# Editing a minibinder against a winged helix-turn-helix transcriptional regulator from Myxococcota

Target sequence: MSDAKRQRAAADIAALLDTPLLRALAEPARLEVLKVLLVHGRGDVASIAEHLPQDRSVVSRHLQTLEDAGVVRSTREGRHRLYEIEGDFLVERFDFLAARMRQLSSICCPPVTDTKKKRA

Starting binder sequence: RDRREEADLFQELAQDFFEELFEFLEEFAEDGSFDRADEILRRIERFLYIMAEILRRLFEDERRRRR

Predicted structure:
Amino acid sequence: MSDAKRQRAAADIAALLDTPLLRALAEPARLEVLKVLLVHGRGDVASIAEHLPQDRSVVSRHLQTLEDAGVVRSTREGRHRLYEIEGDFLVERFDFLAARMRQLSSICCPPVTDTKKKRA
Amino acid sequence: RDRREEADLFQELAQDFFEELFEFLEEFAEDGSFDRADEILRRIERFLYIMAEILRRLFEDERRRRR
Repeated sequence: MSDAKRQRAAADIAALLDTPLLRALAEPARLEVLKVLLVHGRGDVASIAEHLPQDRSVVSRHLQTLEDAGVVRSTREGRHRLYEIEGDFLVERFDFLAARMRQLSSICCPPVTDTKKKRA
Repeated sequence: RDRREEADLFQELAQDFFEELFEFLEEFAEDGSFDRADEILRRIERFLYIMAEILRRLFEDERRRRR
């Protein structure tokens, strides 16, 4: 077992997980905003804020951060900006992260598994 | 499981995932020593996989609802 290979894989895992997407979702208040969209579907700032204890300006800022990270997108309909979750993007991103984690984890830290470090 | 329950589960798992992630990053940054790294990393992987499955179900259901 190579400690250098283990440490390199662990560093790759840390770099993989330190992304704008995960930083955007790590804030509990922002995750609450995301949950409103998951439950109620697309909405404007006012309708989303009705479900939350934060005021409208705080919710708007959270939505902007989520949009900048690709988690949501917005479209203008009349005088309202409607937000909705980028569902395909999120599914693909979490699938990618899980697959990369599996690959790197098996190189870094294999238990007694069906892989005997042959991926190294 | 209905839409609200799936969203609640996603939120709970995401919070657990970030707690595990931050613990991993702290131990790694502190001195690079993480004797239980394999267990922590497998839990993080499992969280990511389950969260992806929840999202897949939510948006598969969303697409059917729209069509």

All structures and outcomes here come from comparing computed predictions, and none has been measured.

## Variant 1: Asp8→Ser and Phe59→Met

Problem: How would you describe the predicted impact on binding of the binder edits Asp8→Ser and Phe59→Met?

Solution: Positive, most likely, and this variant replaces the starting design as the running best. In the binder's first helix, position 8 trades a salt bridge with target Lys35 for a hydrogen bond. In the second helix, Phe59 lies against target Leu38, Ile85 and Gly87, while the slimmer Met59 keeps only Gly87. Contacts also shift elsewhere, with binder Phe34 and Ala37 reaching target Cys109. Neither edit can be credited alone.

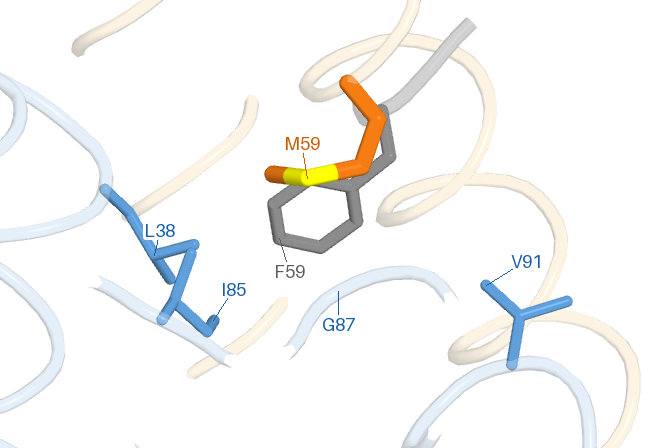
Phe59→Met, with the old side chain gray, the new one orange, and target Leu38, Ile85, Gly87 and Val91 blue. Throughout, dashed lines are the polar contacts of just the one model drawn; a bond that most other predictions lack is treated as absent in the text.

## Variant 2: Arg4→Tyr and Arg66→Asp

Problem: Suppose Arg4→Tyr and Arg66→Asp were present. Would you expect a poorer binder?

Solution: No, it is predicted to be about as good as before, so the running best stays. Arg4 only grazes target Val39 and His40, whereas Tyr4 rests against Lys35 and Val39. Asp66 gives up a salt bridge with target Glu84 but also removes a positive charge near target Arg42. These changes may offset one another, or each may matter little.

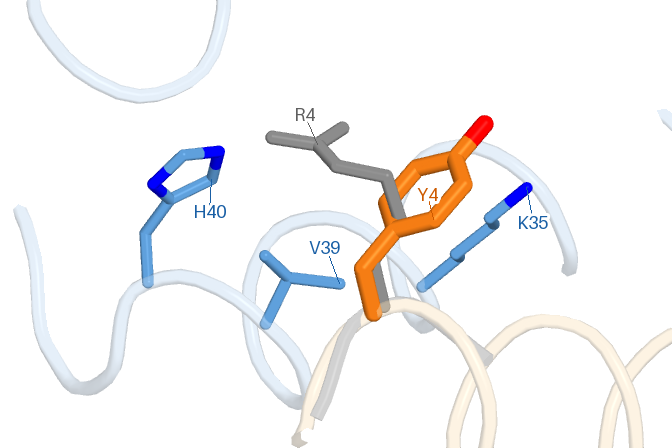
Arg4→Tyr beside target Lys35, Val39 and His40.

## Variant 3: Arg4→Pro, Glu45→Asp and Leu48→Val

Problem: In your view, do Arg4→Pro, Glu45→Asp and Leu48→Val make the modelled binder stick better?

Solution: No, predicted binding is far worse, and the edits are dropped. In the second helix, the shorter Asp45 loses the salt bridge with target Arg102 and touches Met101 instead. Val48 keeps target Leu97 and Ala98 but no longer reaches Phe94. Pro4 contacts target Val39, though proline can disturb a helix. Any of the three could contribute to the loss.

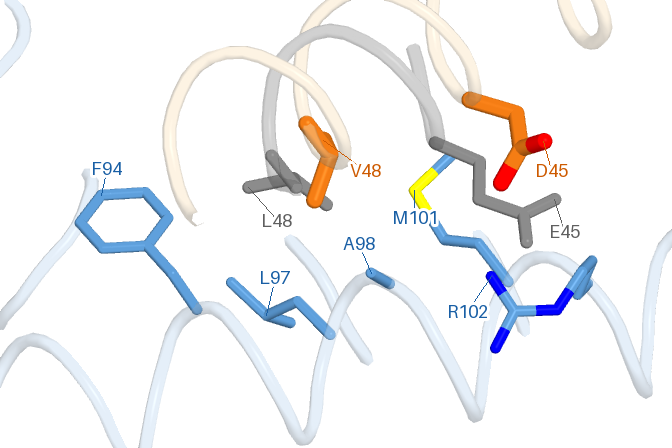
Leu48→Val and Glu45→Asp with target Phe94, Leu97, Ala98, Met101 and Arg102.

## Variant 4: Leu48→Trp

Problem: Gain, loss or no change from Leu48→Trp?

Solution: A predicted loss, so Leu48 stays. Tryptophan keeps leucine's contacts with target Phe94, Leu97 and Ala98 and extends to target Leu22. Meanwhile, binder Phe17 loses that same Leu22, and binder Phe24 loses target Ala10. The large ring may crowd its neighbours, making a new contact at their expense.

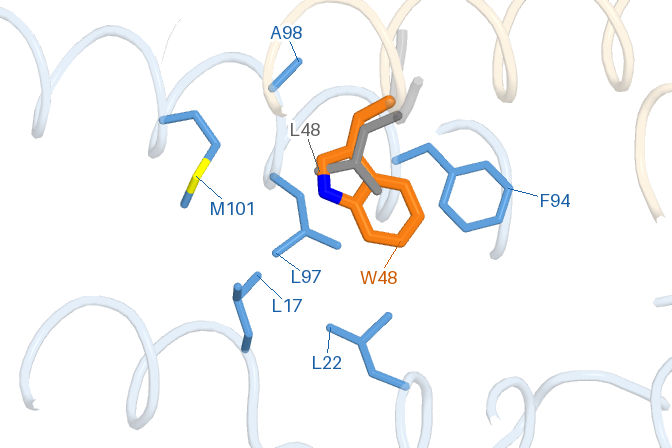
Leu48→Trp among target Leu22, Phe94, Leu97 and Ala98.

## Variant 5: Gln11→Arg, Leu55→His and Arg56→Gln

Problem: Is the variant with Gln11→Arg, Leu55→His and Arg56→Gln expected to bind worse than the running best?

Solution: Yes, it is predicted to be far worse and is set aside. In the running best, Leu55 sits against target Leu90, Val91 and Phe94, Arg56 forms a salt bridge with target Asp95, and Gln11 makes only glancing contact. The variant cannot be placed reliably, so its contacts are unknown. A polar histidine on a hydrophobic patch and the removal of a charge pair are both plausible causes.

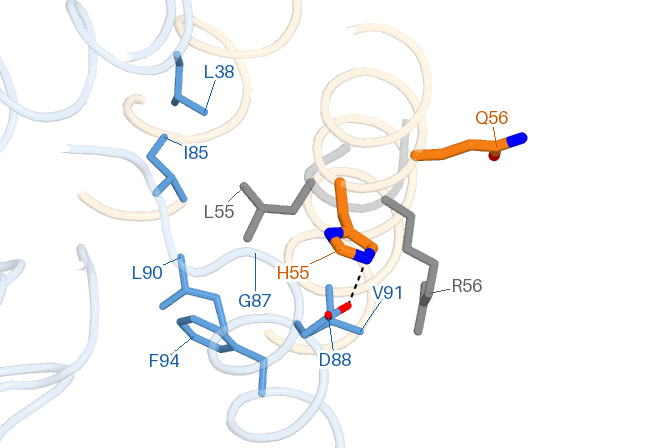
Leu55→His and Arg56→Gln near target Leu90, Val91 and Phe94.

## Variant 6: Ala7→Arg and Leu55→Val

Problem: How would you describe the predicted impact of Ala7→Arg and Leu55→Val on binding?

Solution: Strongly negative, most likely, and neither edit is kept. The prediction settles on no dependable arrangement of the complex. Ala7 lies against target Leu38, where a long, charged arginine may not fit. Valine may be too short to cover target Leu90, Val91 and Phe94 as Leu55 does, and it is less suited to helices. The two effects cannot be separated here.

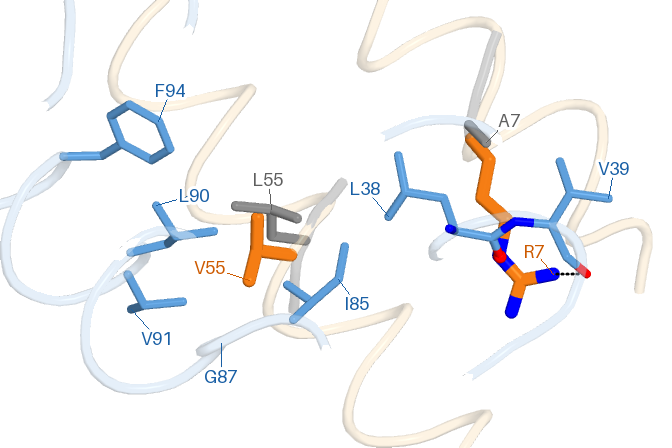
Leu55→Val and Ala7→Arg with target Leu38, Val39, Leu90, Val91 and Phe94.

## Variant 7: Phe17→Leu and Arg66→Tyr

Problem: Suppose Phe17→Leu and Arg66→Tyr were present. Would the modelled binder become poorer?

Solution: No, it is expected to be about as good, and the running best is unchanged. The smaller leucine at binder position 17 only brushes target Leu22, which the phenylalanine leans on. Tyr66 makes no lasting contact, losing both the attraction to target Glu84 and the likely repulsion from Arg42. Neither original side chain appears essential.

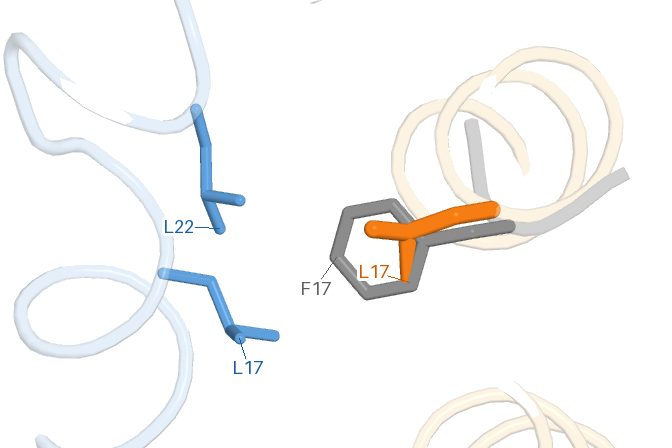
Phe17→Leu beside target Leu17 and Leu22.

## Variant 8: Glu45→Ile

Problem: What is your view: does Glu45→Ile make the modelled binder stick better?

Solution: Yes, it improves predicted binding and joins the running best. Glu45 touches target Ala98 and forms a salt bridge with Arg102. Isoleucine gives up the charge pair but lies against Ala98, Met101 and Arg102, while binder Tyr49 also gains contact with Ala98. This stretch of target helix offers much nonpolar surface, including the arginine's carbon stem, so hydrophobic packing may be worth more than the salt bridge.

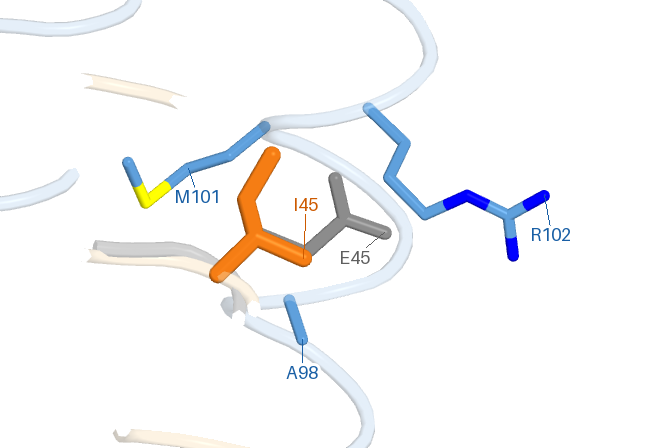
Glu45→Ile with target Ala98, Met101 and Arg102.

## Variant 9: Phe18→Asn and Leu58→Ile

Problem: Gain, loss or no change from Phe18→Asn and Leu58→Ile?

Solution: No real change is predicted, and neither is carried forward. Phe18, in the first helix, covers target Leu22, Leu25 and Ala26. Asn18 keeps Ala26 and forms a hydrogen bond to the backbone of target Leu25, which may make up for the lost packing. At position 58, isoleucine meets target Leu38 just as leucine does.

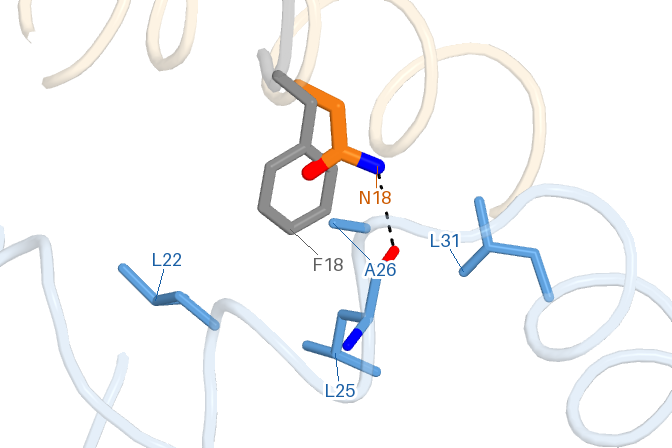
Phe18→Asn near target Leu22, Leu25, Ala26 and Leu31.

## Variant 10: Gln11→Val and Leu21→Phe

Problem: Is the variant with Gln11→Val and Leu21→Phe expected to bind worse than the running best?

Solution: No, it is computed to be equivalent, so the running best stands. Position 11 exchanges hydrogen bonds with target Glu32 and Lys35 for nonpolar contact with Leu31 and Lys35. Phe21 keeps target Leu17 and adds Leu22, but binder Phe17, Phe24 and Phe28 each lose a contact. The interface seems to rearrange without net benefit.

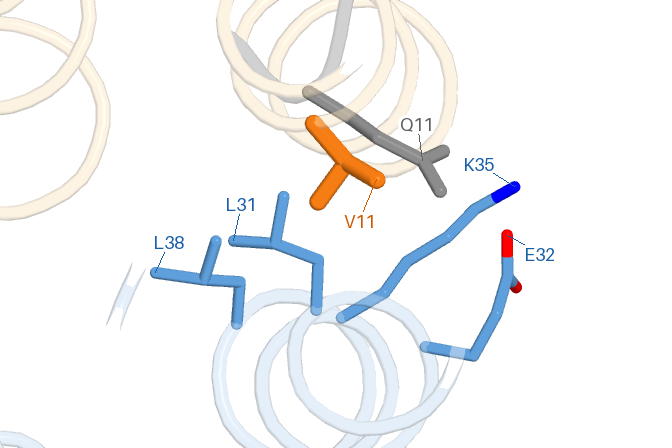
Gln11→Val beside target Leu31, Glu32, Lys35 and Leu38.

## Variant 11: Ala7→Glu

Problem: How would you describe the predicted impact of Ala7→Glu on binding?

Solution: Very negative, most likely, so Ala7 stays. Its methyl group rests on target Leu38, and with glutamate there the binder has no trustworthy placement. This time the edit stands alone. Together with the arginine in variant 6, it suggests a snug, hydrophobic site that tolerates long, charged side chains poorly, although size and charge are not tested separately.

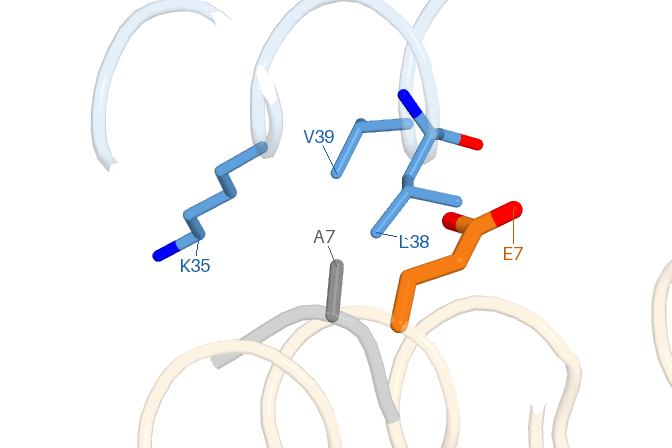
Ala7→Glu with target Lys35, Leu38 and Val39.

## Variant 12: Arg4→Lys, Ile45→Met and Leu55→Tyr

Problem: Suppose Arg4→Lys, Ile45→Met and Leu55→Tyr were present. Would you expect a poorer binder?

Solution: Yes, a far poorer one is predicted, and the edits are discarded. The modelled complex is too uncertain to show new contacts. Arg4 is peripheral, but Ile45 covers target Ala98, Met101 and Arg102, and Leu55 covers Leu90, Val91 and Phe94. Tyrosine may be too bulky or polar for the latter patch. Variants 5 and 6 also replace Leu55 and fare badly, though always alongside other edits.

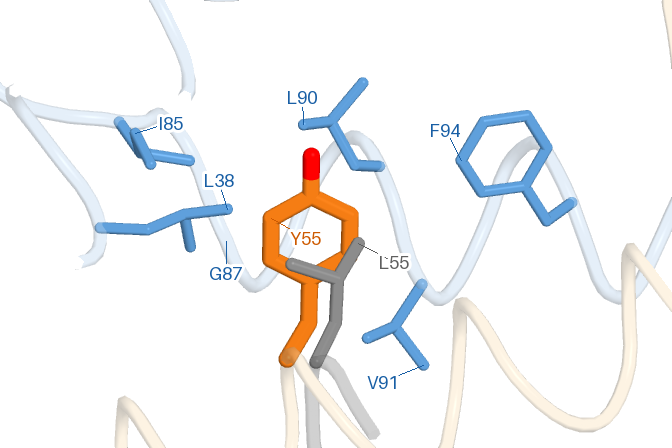
Leu55→Tyr among target Leu38, Leu90, Val91 and Phe94.

## Variant 13: Phe28→Leu

Problem: Would you say Phe28→Leu makes the modelled binder stick better?

Solution: No, predicted binding stays roughly where it was, and the variant is not adopted. Phe28, late in the first helix, touches target Ala10 and Ala11. Leucine keeps only Ala10, while binder Asp35 picks up target Val112. A smaller hydrophobic side chain appears sufficient here.

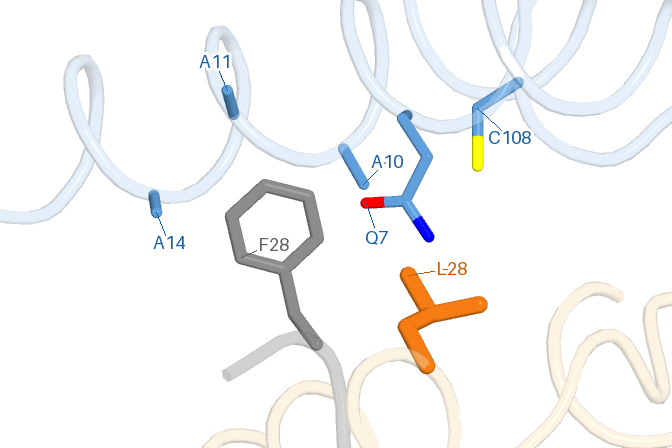
Phe28→Leu near target Gln7, Ala10, Ala11 and Ala14.

## Variant 14: Met59→Leu and Arg66→Asn

Problem: Gain, loss or no change from Met59→Leu and Arg66→Asn?

Solution: Essentially no change is predicted, so Met59 and Arg66 remain. Leucine sits over target Gly87 much as the similarly sized methionine does. Asn66 loses the salt bridge with target Glu84 and finds no stable partner. As in variants 2 and 7, this charge pair near the binder's end seems dispensable.

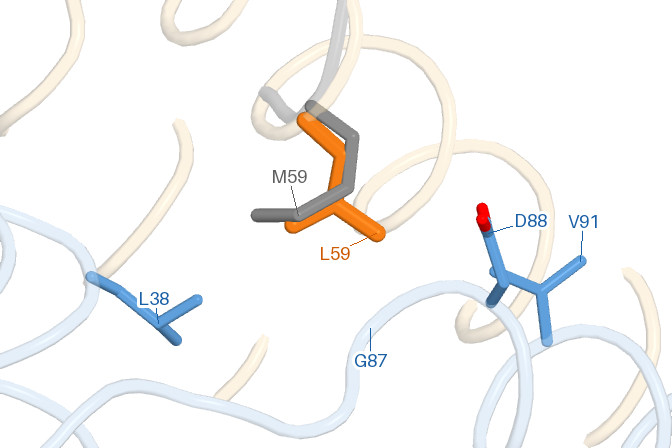
Met59→Leu with target Leu38, Gly87, Asp88 and Val91.

## Variant 15: Arg4→Gln

Problem: Is the Arg4→Gln variant expected to bind worse than the running best?

Solution: No, it is predicted to be equivalent, and Arg4 is retained. Glutamine settles against target Val39, which arginine only skims, and binder Arg56 regains contact with target Val91. Position 4 lies at the rim of the interface, where a little extra contact apparently counts for little.

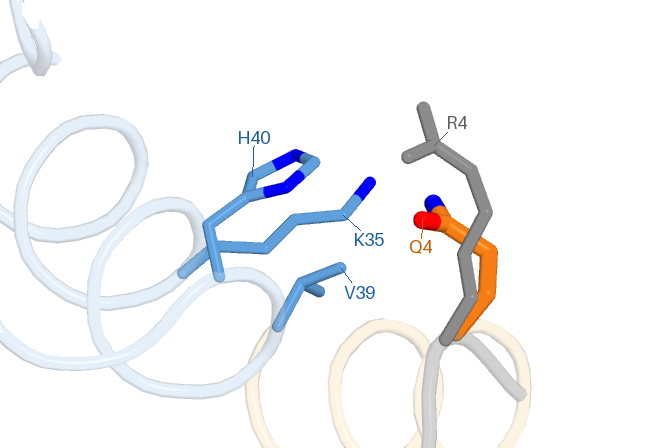
Arg4→Gln beside target Lys35, Val39 and His40.

## Variant 16: Phe24→His

Problem: How would you describe the predicted impact of Phe24→His on binding?

Solution: Negative, most likely, so Phe24 is kept. Its ring reaches from the first helix to target Ile13, whereas histidine holds no consistent contact. Binder Phe28 also loses target Ala11, although binder Phe22 gains target Ala26. The smaller, more polar ring is probably a poor match for this nonpolar surface.

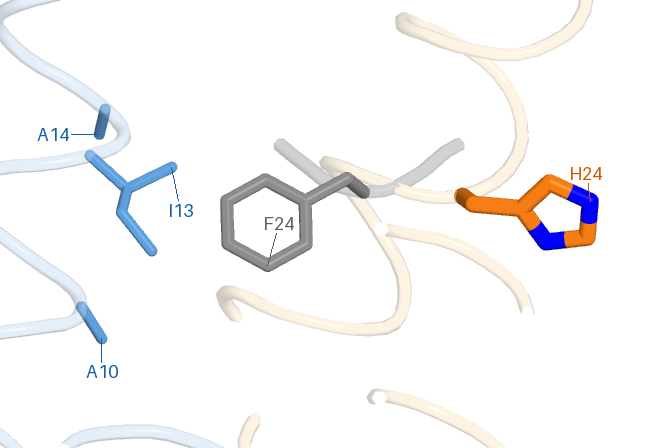
Phe24→His with target Ala10, Ile13 and Ala14.

## Variant 17: Ala14→Val, Phe28→Leu and Ala37→Ile

Problem: Suppose Ala14→Val, Phe28→Leu and Ala37→Ile were present. Would the modelled binder become poorer?

Solution: No, it is predicted to be better, and all three edits are kept. Val14 offers target Leu31 a larger hydrophobic partner than alanine does. Leu28 again keeps target Ala10 and loses Ala11. Ala37 rests on target Cys109, whereas Ile37 only brushes Cys108 and Cys109. Among other shifts, binder Phe24 gains target Ala14 and binder Phe34 gains target Cys108. Phe28→Leu alone is neutral, which points to the other edits or to the combination, but the contacts give no clear explanation.

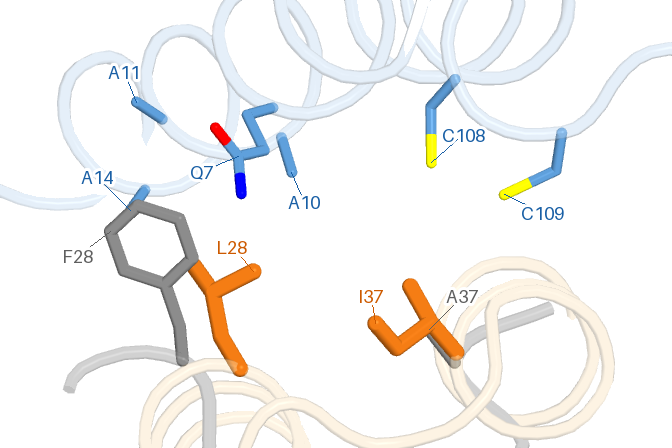
Phe28→Leu and Ala37→Ile near target Ala10, Ala11, Cys108 and Cys109.

## The overall best design

Variant 17 is the overall best and is predicted to bind far better than the start, with a confidently modelled interface. It carries Asp8→Ser, Ala14→Val, Phe28→Leu, Ala37→Ile, Glu45→Ile and Phe59→Met.

Final binder sequence: RDRREEASLFQELVQDFFEELFEFLEELAEDGSFDRIDEILRRIIRFLYIMAEILRRLMEDERRRRR

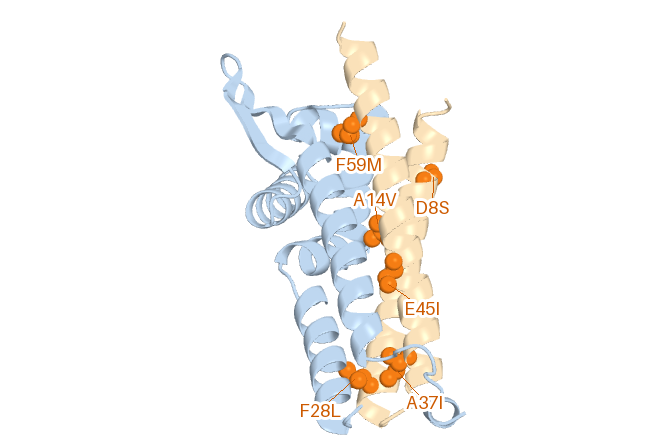
The final complex, with the target pale blue, the binder pale orange and the side chains that differ from the start as orange spheres.

## What this target wants from a binder

The predictions favor two helices presenting a closely fitted hydrophobic face. Single edits give the clearest evidence: a small alanine at binder position 7 against target Leu38, phenylalanine at 24 against Ile13, isoleucine at 45 against Met101 and Arg102, and a medium-sized leucine at 48 against Leu97 and Ala98. Leucine at 55, on target Leu90 and Val91, also appears important, though that evidence comes from combined edits.

Around this core, the best design has hydrogen bonds from binder Ser8 and Gln11 to target Lys35, and salt bridges from binder Arg56 and Arg63 to target Asp95 and Asp88, none of them tested alone. Binder positions 4, 28 and 66 look tolerant of change.

The predictions argue against a long, charged residue at 7, a polar ring at 24 and an oversized ring at 48, and they counsel caution in replacing Leu55. They favor side chains sized to each nonpolar patch over those that merely touch more of the target.